Editing a nanobody against a DUF4404 family protein

An arginine stands on one of the target's helices with a glutamate a turn before it and an aspartate right beside it, a long, positive side chain in acidic company. The target is a DUF4404 family protein from Chloroflexota, possibly a single domain of it, and the binder is a nanobody. All structures and outcomes described here were computed, and none was measured in a laboratory.

Target sequence: MAPEPLKKLQQEIEKTQASNDEQAASMADLRDHIQRAIDEPENAPGLLEALRDSFAQFQADHPQLAAAIQSAVDFLAESGV

Starting nanobody: QVQLQESGGGLVQAGGSLRLSCAASGSLSDFNRMGWYRQAPGKEREFVATILSSGSTNYADSVKGRFTISRDNAKNTVYLQMNSLKPEDTAVYYCAVRQFPLDDIFGVTEYWGQGTQVTVSS

Structure prediction before any mutation:
């Protein structure tokens, strides 16, 4: 069972249309990192790195995605990652 | 403060190869993103490739299969191996570093190099 903040982030990624190639690449990368962290908790630091990188990129164009990213970062930080 | 030193640009024939390097010096955090962007005359700067501290990479569709980004974390140096170069790859290539401080989980600092010219002739 995936943690609720990660599940919500997956849903927001599916709803979001990338505005440029860099955003599209970042969204594909996030999908992969989320799945790996769900599969193996030891992959959580890699997901945190990708989330922090992506937050600044999506904040202006996609505020709902950025909010889901922020919630996932907060979740991982509170989990000791 | 981070300083970036780019090298490896130049003039090359179509189909040829170049390797760009960018060394970062100064106070670079363990968690950072290094990357390459390019700007052709009359066009906006565009994403080429990025690599995270973990080794995770992303590429623009226009360079996939031809360009390879890599890094040496001990030297804080990022490389761009450019193969099968085309005239359309002619641009100023910029190295960029995005660094993520430990004490501000949403903070980010960005540094840019001066750029290095790559010219691909027919």
């Amino acid at each position: 069972m995936a943690p609720e903040p990660l599940k919500k982030l997956q849903q927001e990624i599916e709803k979001t249309q990338a505005s440029n190639d860099e955003q599209a690449a970042s969204m594909a990368d996030l999908r992969d990192h989320i799945q790996r962290a769900i599969d193996e908790p030891e992959n959580a630091p890699g997901l945190l790195e990708a989330l922090r990188d992506s937050f600044a990129q999506f904040q202006a164009d996609h505020p709902q995605l950025a909010a889901a990213i922020q919630s996932a970062v907060d979740f991982l930080a509170e989990s000791g990652v | 403060q981070v300083q970036l030193q780019e090298s490896g640009g130049g003039l090359v024939q179509a189909g040829g190869s170049l390797r760009l390097s960018c060394a970062a010096s100064g106070s670079l955090s363990d968690f950072n993103r290094m990357g390459w962007y390019r700007q052709a005359p009359g066009k906006e700067r565009e994403f080429v490739a990025t690599i995270l501290s973990s080794g995770s990479t992303n590429y623009a569709d226009s360079v996939k299969g031809r360009f390879t980004i890599s890094r040496d974390n001990a030297k804080n140096t990022v490389y761009l191996q450019m193969n099968s170069l085309k005239p359309e790859d002619t641009a100023v290539y910029y190295c960029a570093v995005r660094q993520f401080p430990l004490d501000d989980i949403f903070g980010v600092t960005e540094y840019w190099g001066q750029g290095t010219q790559v010219t691909v002739s027919s």

Residues are numbered sequentially along each chain, not by an antibody scheme. In each round a script edited the template, meaning the best design so far, and the variant was compared with it. The first template was the starting nanobody, which could not be placed reliably on the target.

Round 1 changed R to H at position 33 in CDR1 and F to L at position 100 in CDR3. Computed binding went down. The edits removed a dependable positive charge and an aromatic ring, but neither design docked convincingly, so no contact explained the drop.

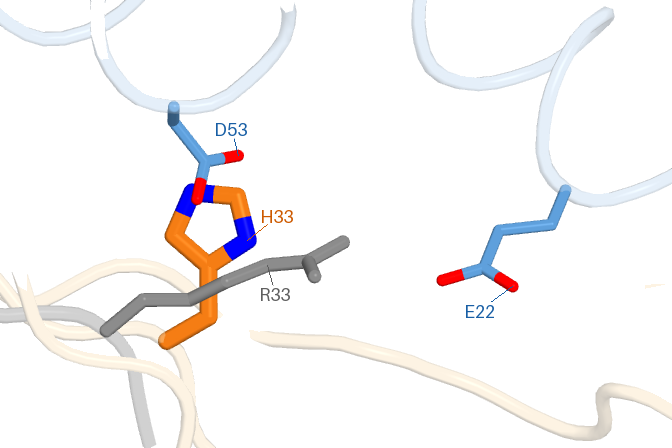
R to H at position 33 near target E22 and D53, with the old side chain gray, the new one orange and target residues blue. These views use one predicted model apiece and draw its polar contacts as dashes; a bond that most other predictions lack is treated as absent in the text.

Round 2 paired N to K at position 32 in CDR1 with R to N at position 98 in CDR3, and computed binding fell. A positive charge had in effect moved between loops, while the binder's placement remained uncertain.

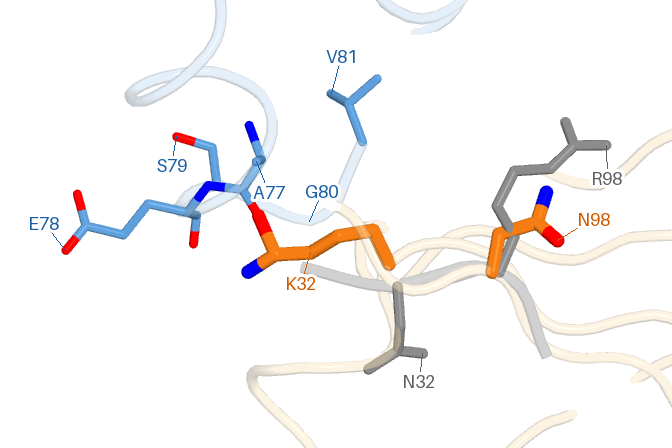
N to K at position 32 and R to N at position 98 near target A77 to V81, with the old binder laid onto the new pose.

Round 3 brought S to A at position 56 in CDR2, with R to K at position 98 and I to V at position 105 in CDR3. Computed binding went down. Conservative as these edits were, there was no trustworthy interface in which to examine them.

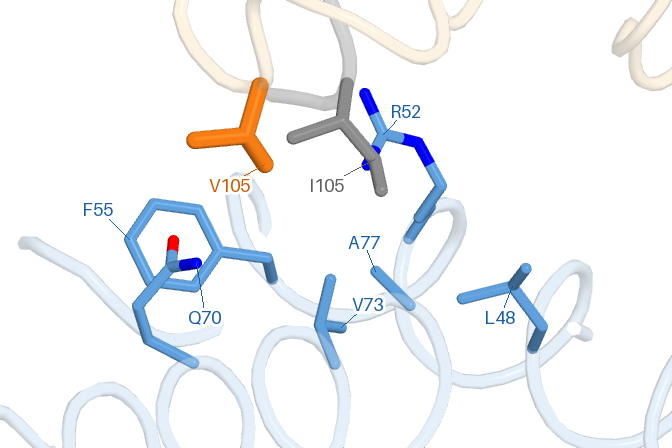
I to V at position 105, with target L48, R52, F55 and V73.

With N to H at position 58 in CDR2 and R to G at position 98, round 4 lowered computed binding. Every variant lacking binder R98 had now lost ground, though always with other edits and without a settled pose. The starting sequence remained the template.

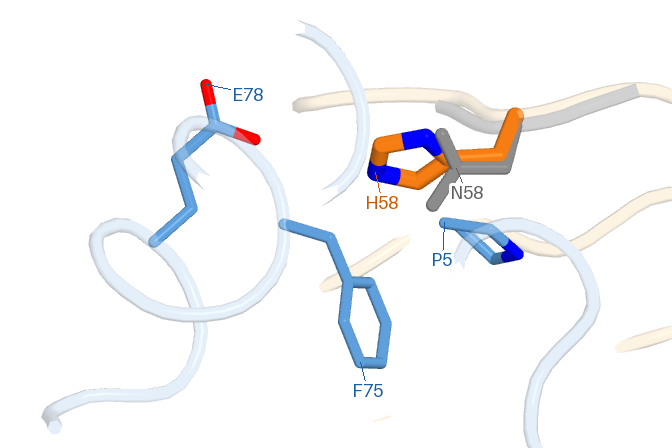
N to H at position 58 near target P5, F75 and E78, with the old binder laid onto the new pose.

Round 5 made a single edit, I to T at position 105, and computed binding went up. A credible pose emerged, in which binder T105 lay against target R52 and hydrogen-bonded to it through the backbone. Such a bond does not require threonine, so the contacts left unclear why this smaller, more polar residue helped. The variant became the template.

Its interface could now be read. Binder R33 formed salt bridges with target E22 and D53, binder S53 and S54 hydrogen-bonded to target E49, and binder F106 rested on target F55, Q70 and V73.

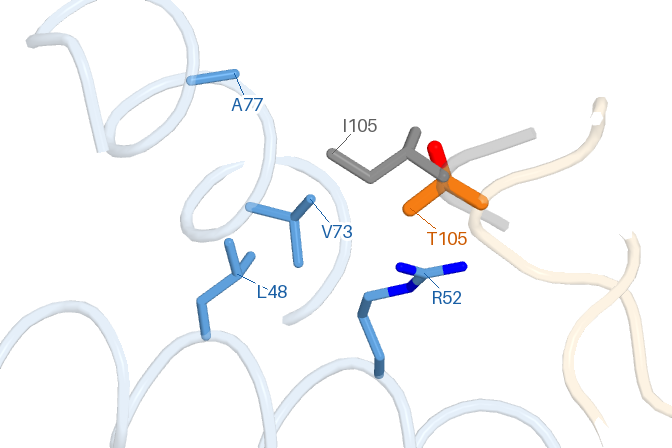
I to T at position 105, with target L48, R52, V73 and A77.

In round 6, F to Y at position 100 sent computed binding down. Binder F100 had lain against target R52 and D53, as a flat ring can along the carbon portions of charged side chains. With a hydroxyl added, the pose became uncertain, for no evident reason.

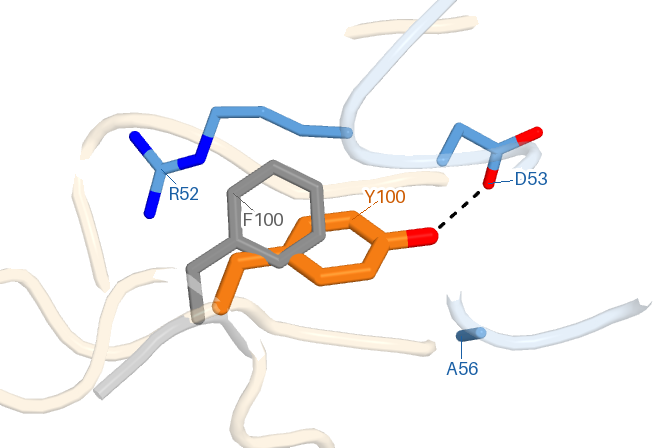
F to Y at position 100, with target R52, D53 and A56.

Round 7 combined R to H at position 33, Y to R at position 59 in CDR2, and F to W at position 106 in CDR3. Computed binding dropped sharply, and the binder lost its defined placement. Binder Y59 had only grazed target A25, so the other edits were likelier causes: histidine is too short and usually too weakly charged to replace arginine's salt bridges, and tryptophan is bulkier than phenylalanine.

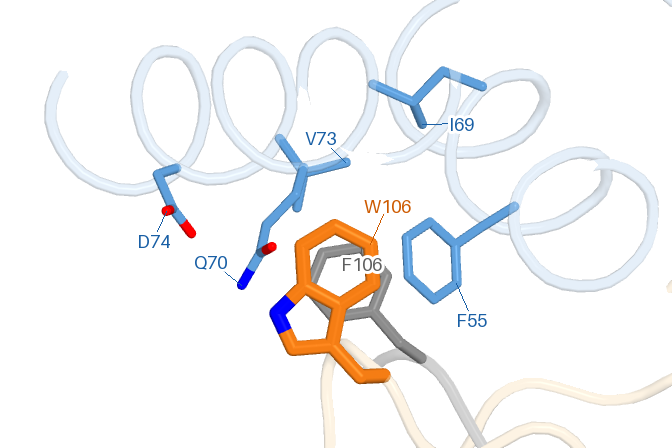
F to W at position 106, with target F55, I69, Q70, V73 and D74.

Round 8 tried S to G at position 53 in CDR2 and F to Y at position 106. Computed binding declined. Glycine gave up the serine's hydrogen bond to target E49, and binder Y106 kept target F55 but lost Q70 and V73. The backbone bond to target R52 passed from binder T105 to L102, and T105 no longer leaned on the arginine. A hydroxyl may fit this largely nonpolar patch poorly, though either edit could have been responsible.

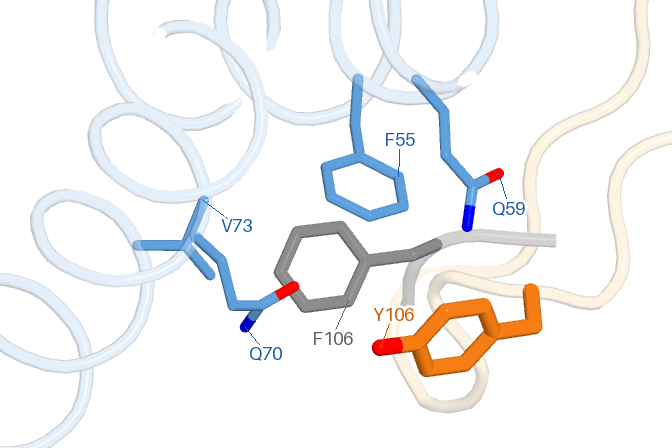
F to Y at position 106, with target F55, Q59, Q70 and V73.

Round 9 changed S to P at position 54, F to Y at position 100 and D to N at position 104. Computed binding fell steeply, leaving no reliable pose. Binder S54 had bonded to target E49 through both side chain and backbone, and proline has neither a hydroxyl nor a backbone NH to offer. That was a plausible cost, but the tyrosine had already hurt by itself. Binder D104 had merely brushed target R52.

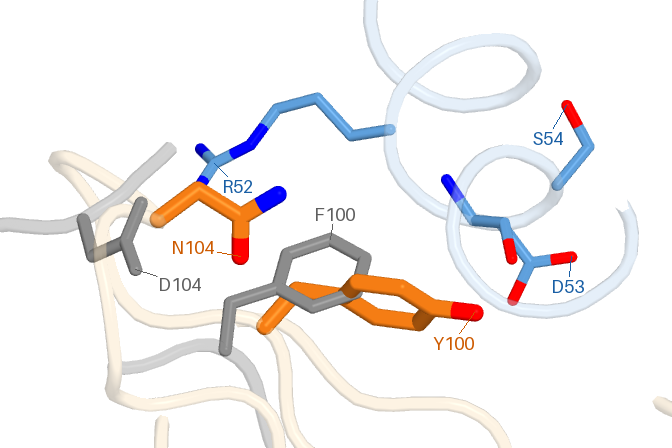
F to Y at position 100 and D to N at position 104 near target R52, D53 and S54, with the variant laid onto the earlier design's pose.

Round 10 made two CDR3 edits, P to D at position 101 and T to I at position 105, and computed binding rose. Binder P101 had hardly reached target R52, whereas D101 formed a backbone hydrogen bond to it. The restored I105 kept its own backbone bond and packing there and added target V73, a natural partner for a hydrophobic side chain. Binder S53 lost its bond to target E49.

Both edits entered the template. Since threonine had beaten isoleucine while proline occupied position 101, the preference at 105 may depend on the rest of the loop.

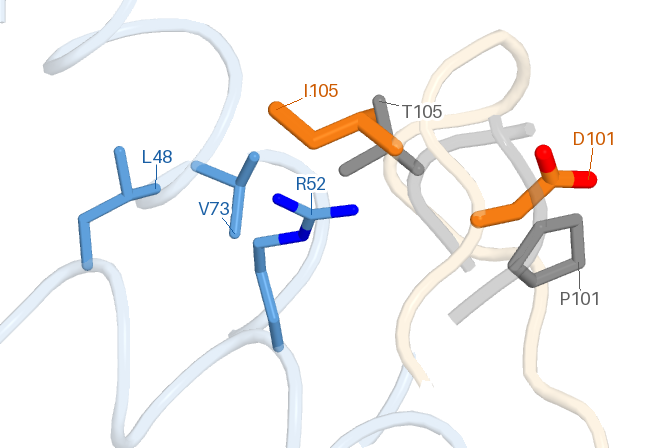
T to I at position 105 and P to D at position 101, with target L48, R52 and V73.

Round 11 edited CDR1 with F to P at position 31 and R to K at position 33. Computed binding went down. Binder K33 preserved the salt bridges to target E22 and D53, but P31 lost the phenylalanine's packing against target E49 and R52. Binder S53 regained its bond to target E49 while S54 lost its backbone bond. The missing ring was the more visible cost, although lysine was never tested alone.

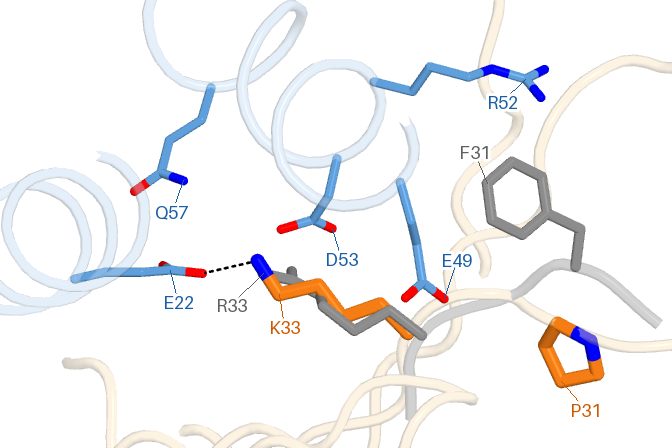
R to K at position 33 and F to P at position 31, with target E22, E49, R52 and D53.

After F to L at position 31, N to H at position 58 and F to W at position 106 in round 12, computed binding plunged. All three sites had been in contact, including binder N58 against target A25 and D29. The variant could not be docked with confidence, so the loss could not be apportioned.

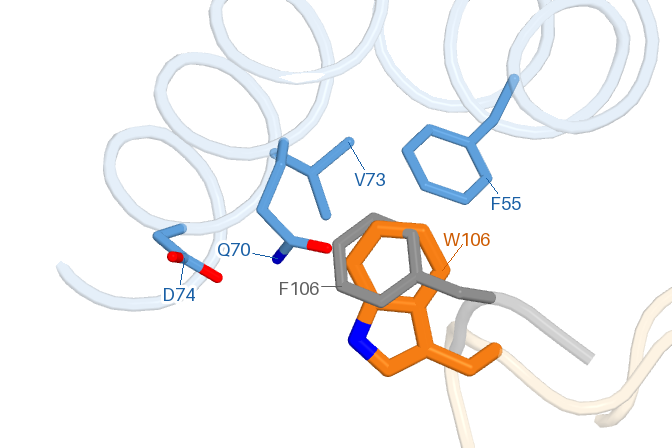
F to W at position 106, with target F55, Q70, V73 and D74.

Round 13 applied F to Y at position 100 to the current template, and computed binding decreased. This time the pose held: binder Y100 stayed against target R52 and D53 and added a hydrogen bond to D53. The contacts did not explain the decline, and they showed that an extra hydrogen bond need not improve a design.

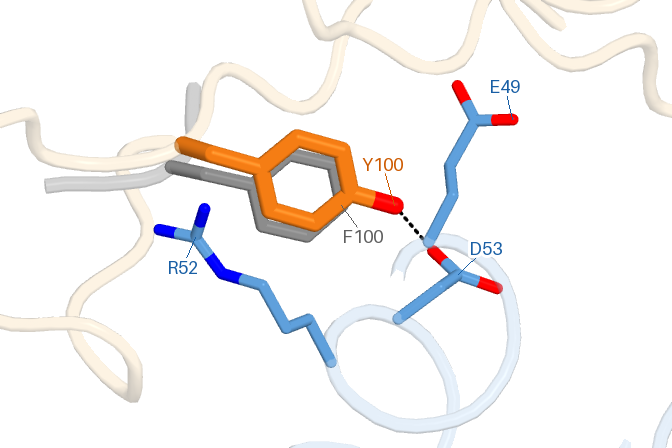
F to Y at position 100, with target E49, R52 and D53.

Round 14 joined F to Y at position 100, D to Y at position 101 and I to T at position 105. Computed binding went down a long way, and the pose became unreliable. All three positions had engaged target R52, so altering them together may have unsettled the loop around it.

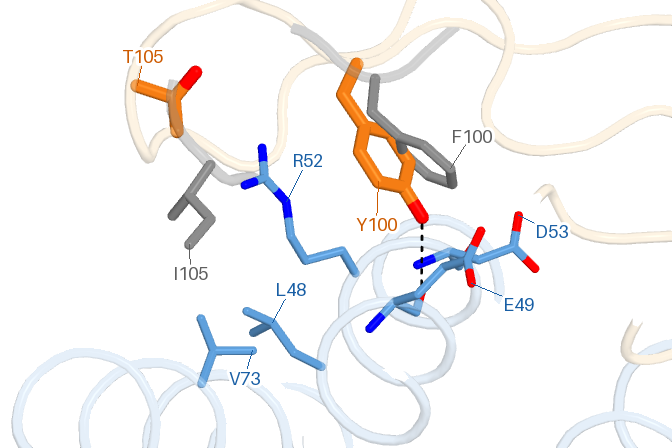
F to Y at position 100 and I to T at position 105, with target L48, E49, R52, D53 and V73.

In round 15, F to Y at position 100 and F to W at position 106 drove computed binding far down. Binder Y100 again bonded to target D53, and W106 retained target F55, Q70 and V73, while binder R33 stopped packing against D53. The tyrosine alone had cost less in round 13, which pointed to tryptophan for the extra loss. Its larger ring may have reached the same partners only by shifting the binder.

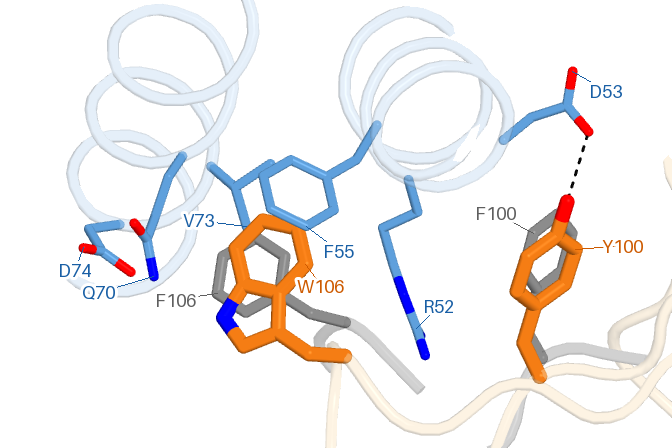
F to W at position 106 and F to Y at position 100, with target R52, D53, F55, Q70 and V73.

Round 16 introduced R to Q at position 33, F to K at position 100 and D to F at position 104. Computed binding sank heavily, and no dependable placement remained. Neutral glutamine could not sustain salt bridges to target E22 and D53, and lysine replaced the ring beside target R52 with a like charge. Either might have mattered more than losing the marginal contact of binder D104.

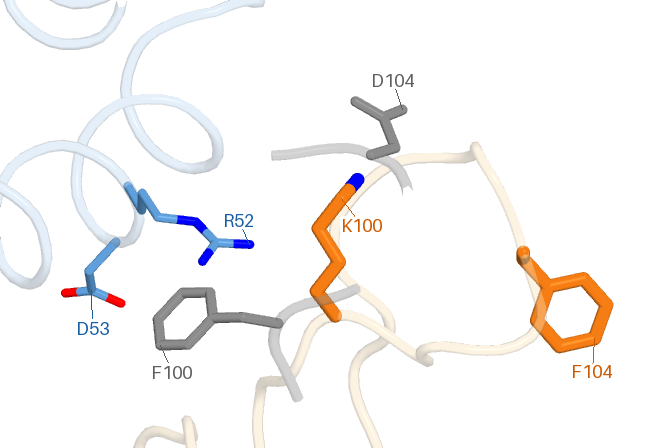
F to K at position 100 and D to F at position 104 near target R52 and D53, with the variant laid onto the earlier design's pose.

Round 17 altered CDR3 with L to Y at position 102, D to G at position 103 and T to Y at position 109. The fall in computed binding was large. None of the original residues had touched the target consistently, yet the pose was lost. Perhaps they helped shape the loop, which a flexible glycine or new bulky rings could disturb.

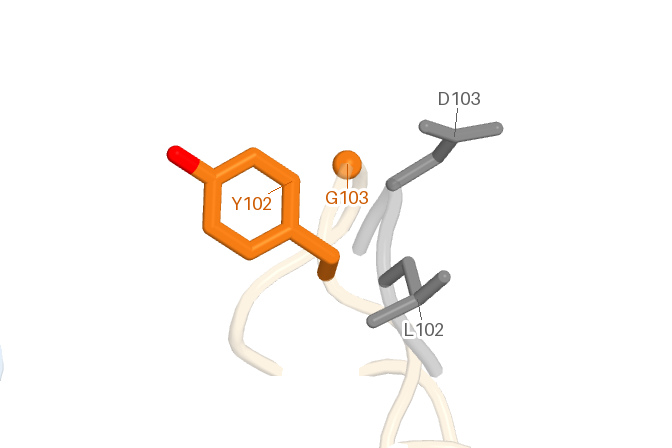
L to Y at position 102 and D to G at position 103, with no target residue close enough to be drawn.

Round 18 combined S to N at position 56, F to Y at position 100 and V to F at position 108. Computed binding went up sharply. Binder S56 had only skimmed target D29 and H33, while the longer N56 hydrogen-bonded to D29. Binder F108 covered target A56 as valine had, with a broader nonpolar face. Binder Y100 lay on target R52 and bonded to D53, though it no longer packed against the aspartate.

Elsewhere, binder F106 gained contact with target R52, binder R98 lost its salt bridge and hydrogen bond to target D53, and framework E46 of the binder came near the like-charged target D21. Because tyrosine alone had hurt, the gain probably came from the other edits or from the combination. All three were carried into the template.

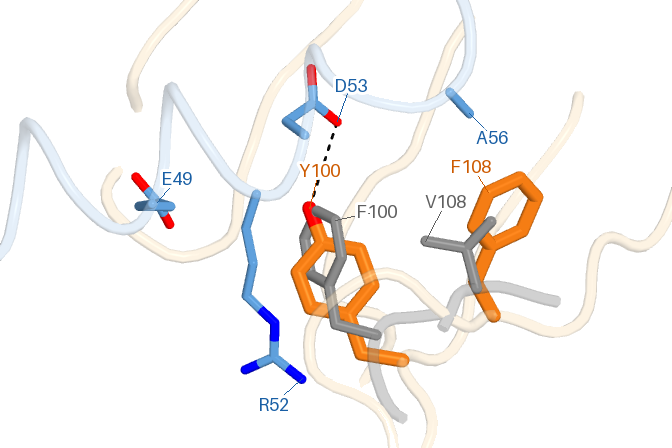
F to Y at position 100 and V to F at position 108, with target E49, R52, D53 and A56.

Round 19 changed D to Y at position 101, and computed binding stayed about level. The backbone bond to target R52 survived, suggesting that the main chain mattered more here than the negative charge. Binder Y100 gained a bond to the backbone of target D53, and binder L52 lost its packing against target E49. The template kept its aspartate.

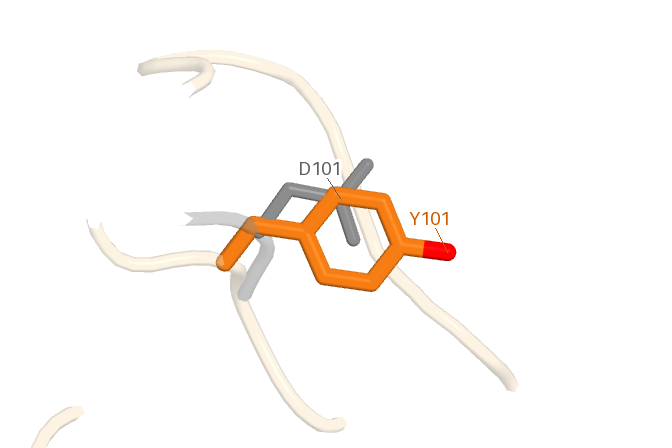
D to Y at position 101, with no target residue close enough to be drawn.

The best design overall came from round 18, with a confidently predicted interface and computed binding far above that of the start. It differed from the starting nanobody by N56, Y100, D101 and F108.

Final nanobody: QVQLQESGGGLVQAGGSLRLSCAASGSLSDFNRMGWYRQAPGKEREFVATILSSGNTNYADSVKGRFTISRDNAKNTVYLQMNSLKPEDTAVYYCAVRQYDLDDIFGFTEYWGQGTQVTVSS

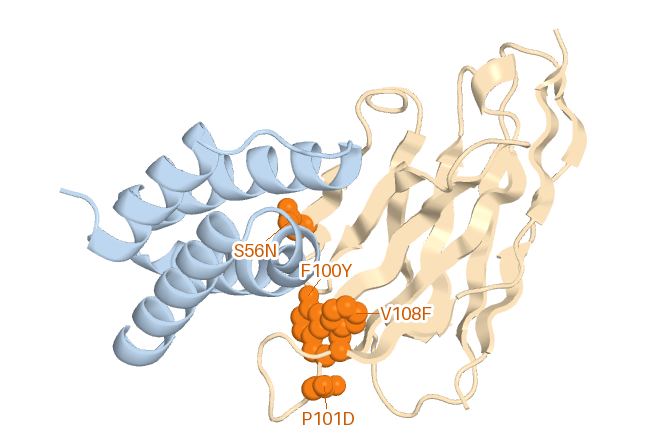
The whole final complex, with the target pale blue, the binder pale orange and the side chains that differ from the start as orange spheres.

Taken together, the predictions favored a CDR3 wrapped around target R52, with backbone hydrogen bonds from binder positions 101 and 105 and an aromatic ring at 100. Tyrosine at 100 succeeded only alongside N56 and F108. The target's nonpolar surface was served by isoleucine at binder position 105 against V73, phenylalanine at 106 against F55, I69, Q70 and V73, and phenylalanine at 108 over A56.

For the target's acidic residues, the predictions favored a long, positive side chain at binder position 33, bridging E22 and D53, and small hydrogen-bonding ones at 54 and 56, facing E49 and D29. Binder L52 added packing against target E49 and D53, as did binder N58 against target A25 and D29. The framework contributed too, with binder Y37 bonding to target E22 and binder F47 resting on target D21, E22 and A25.

The clearest thing to avoid was tryptophan at binder position 106. On weaker evidence from combined edits, the predictions also disfavored tyrosine there, loss of the charge at 33, proline at 31 or 54, lysine at 100, and wholesale changes to CDR3 residues that seemed to touch nothing.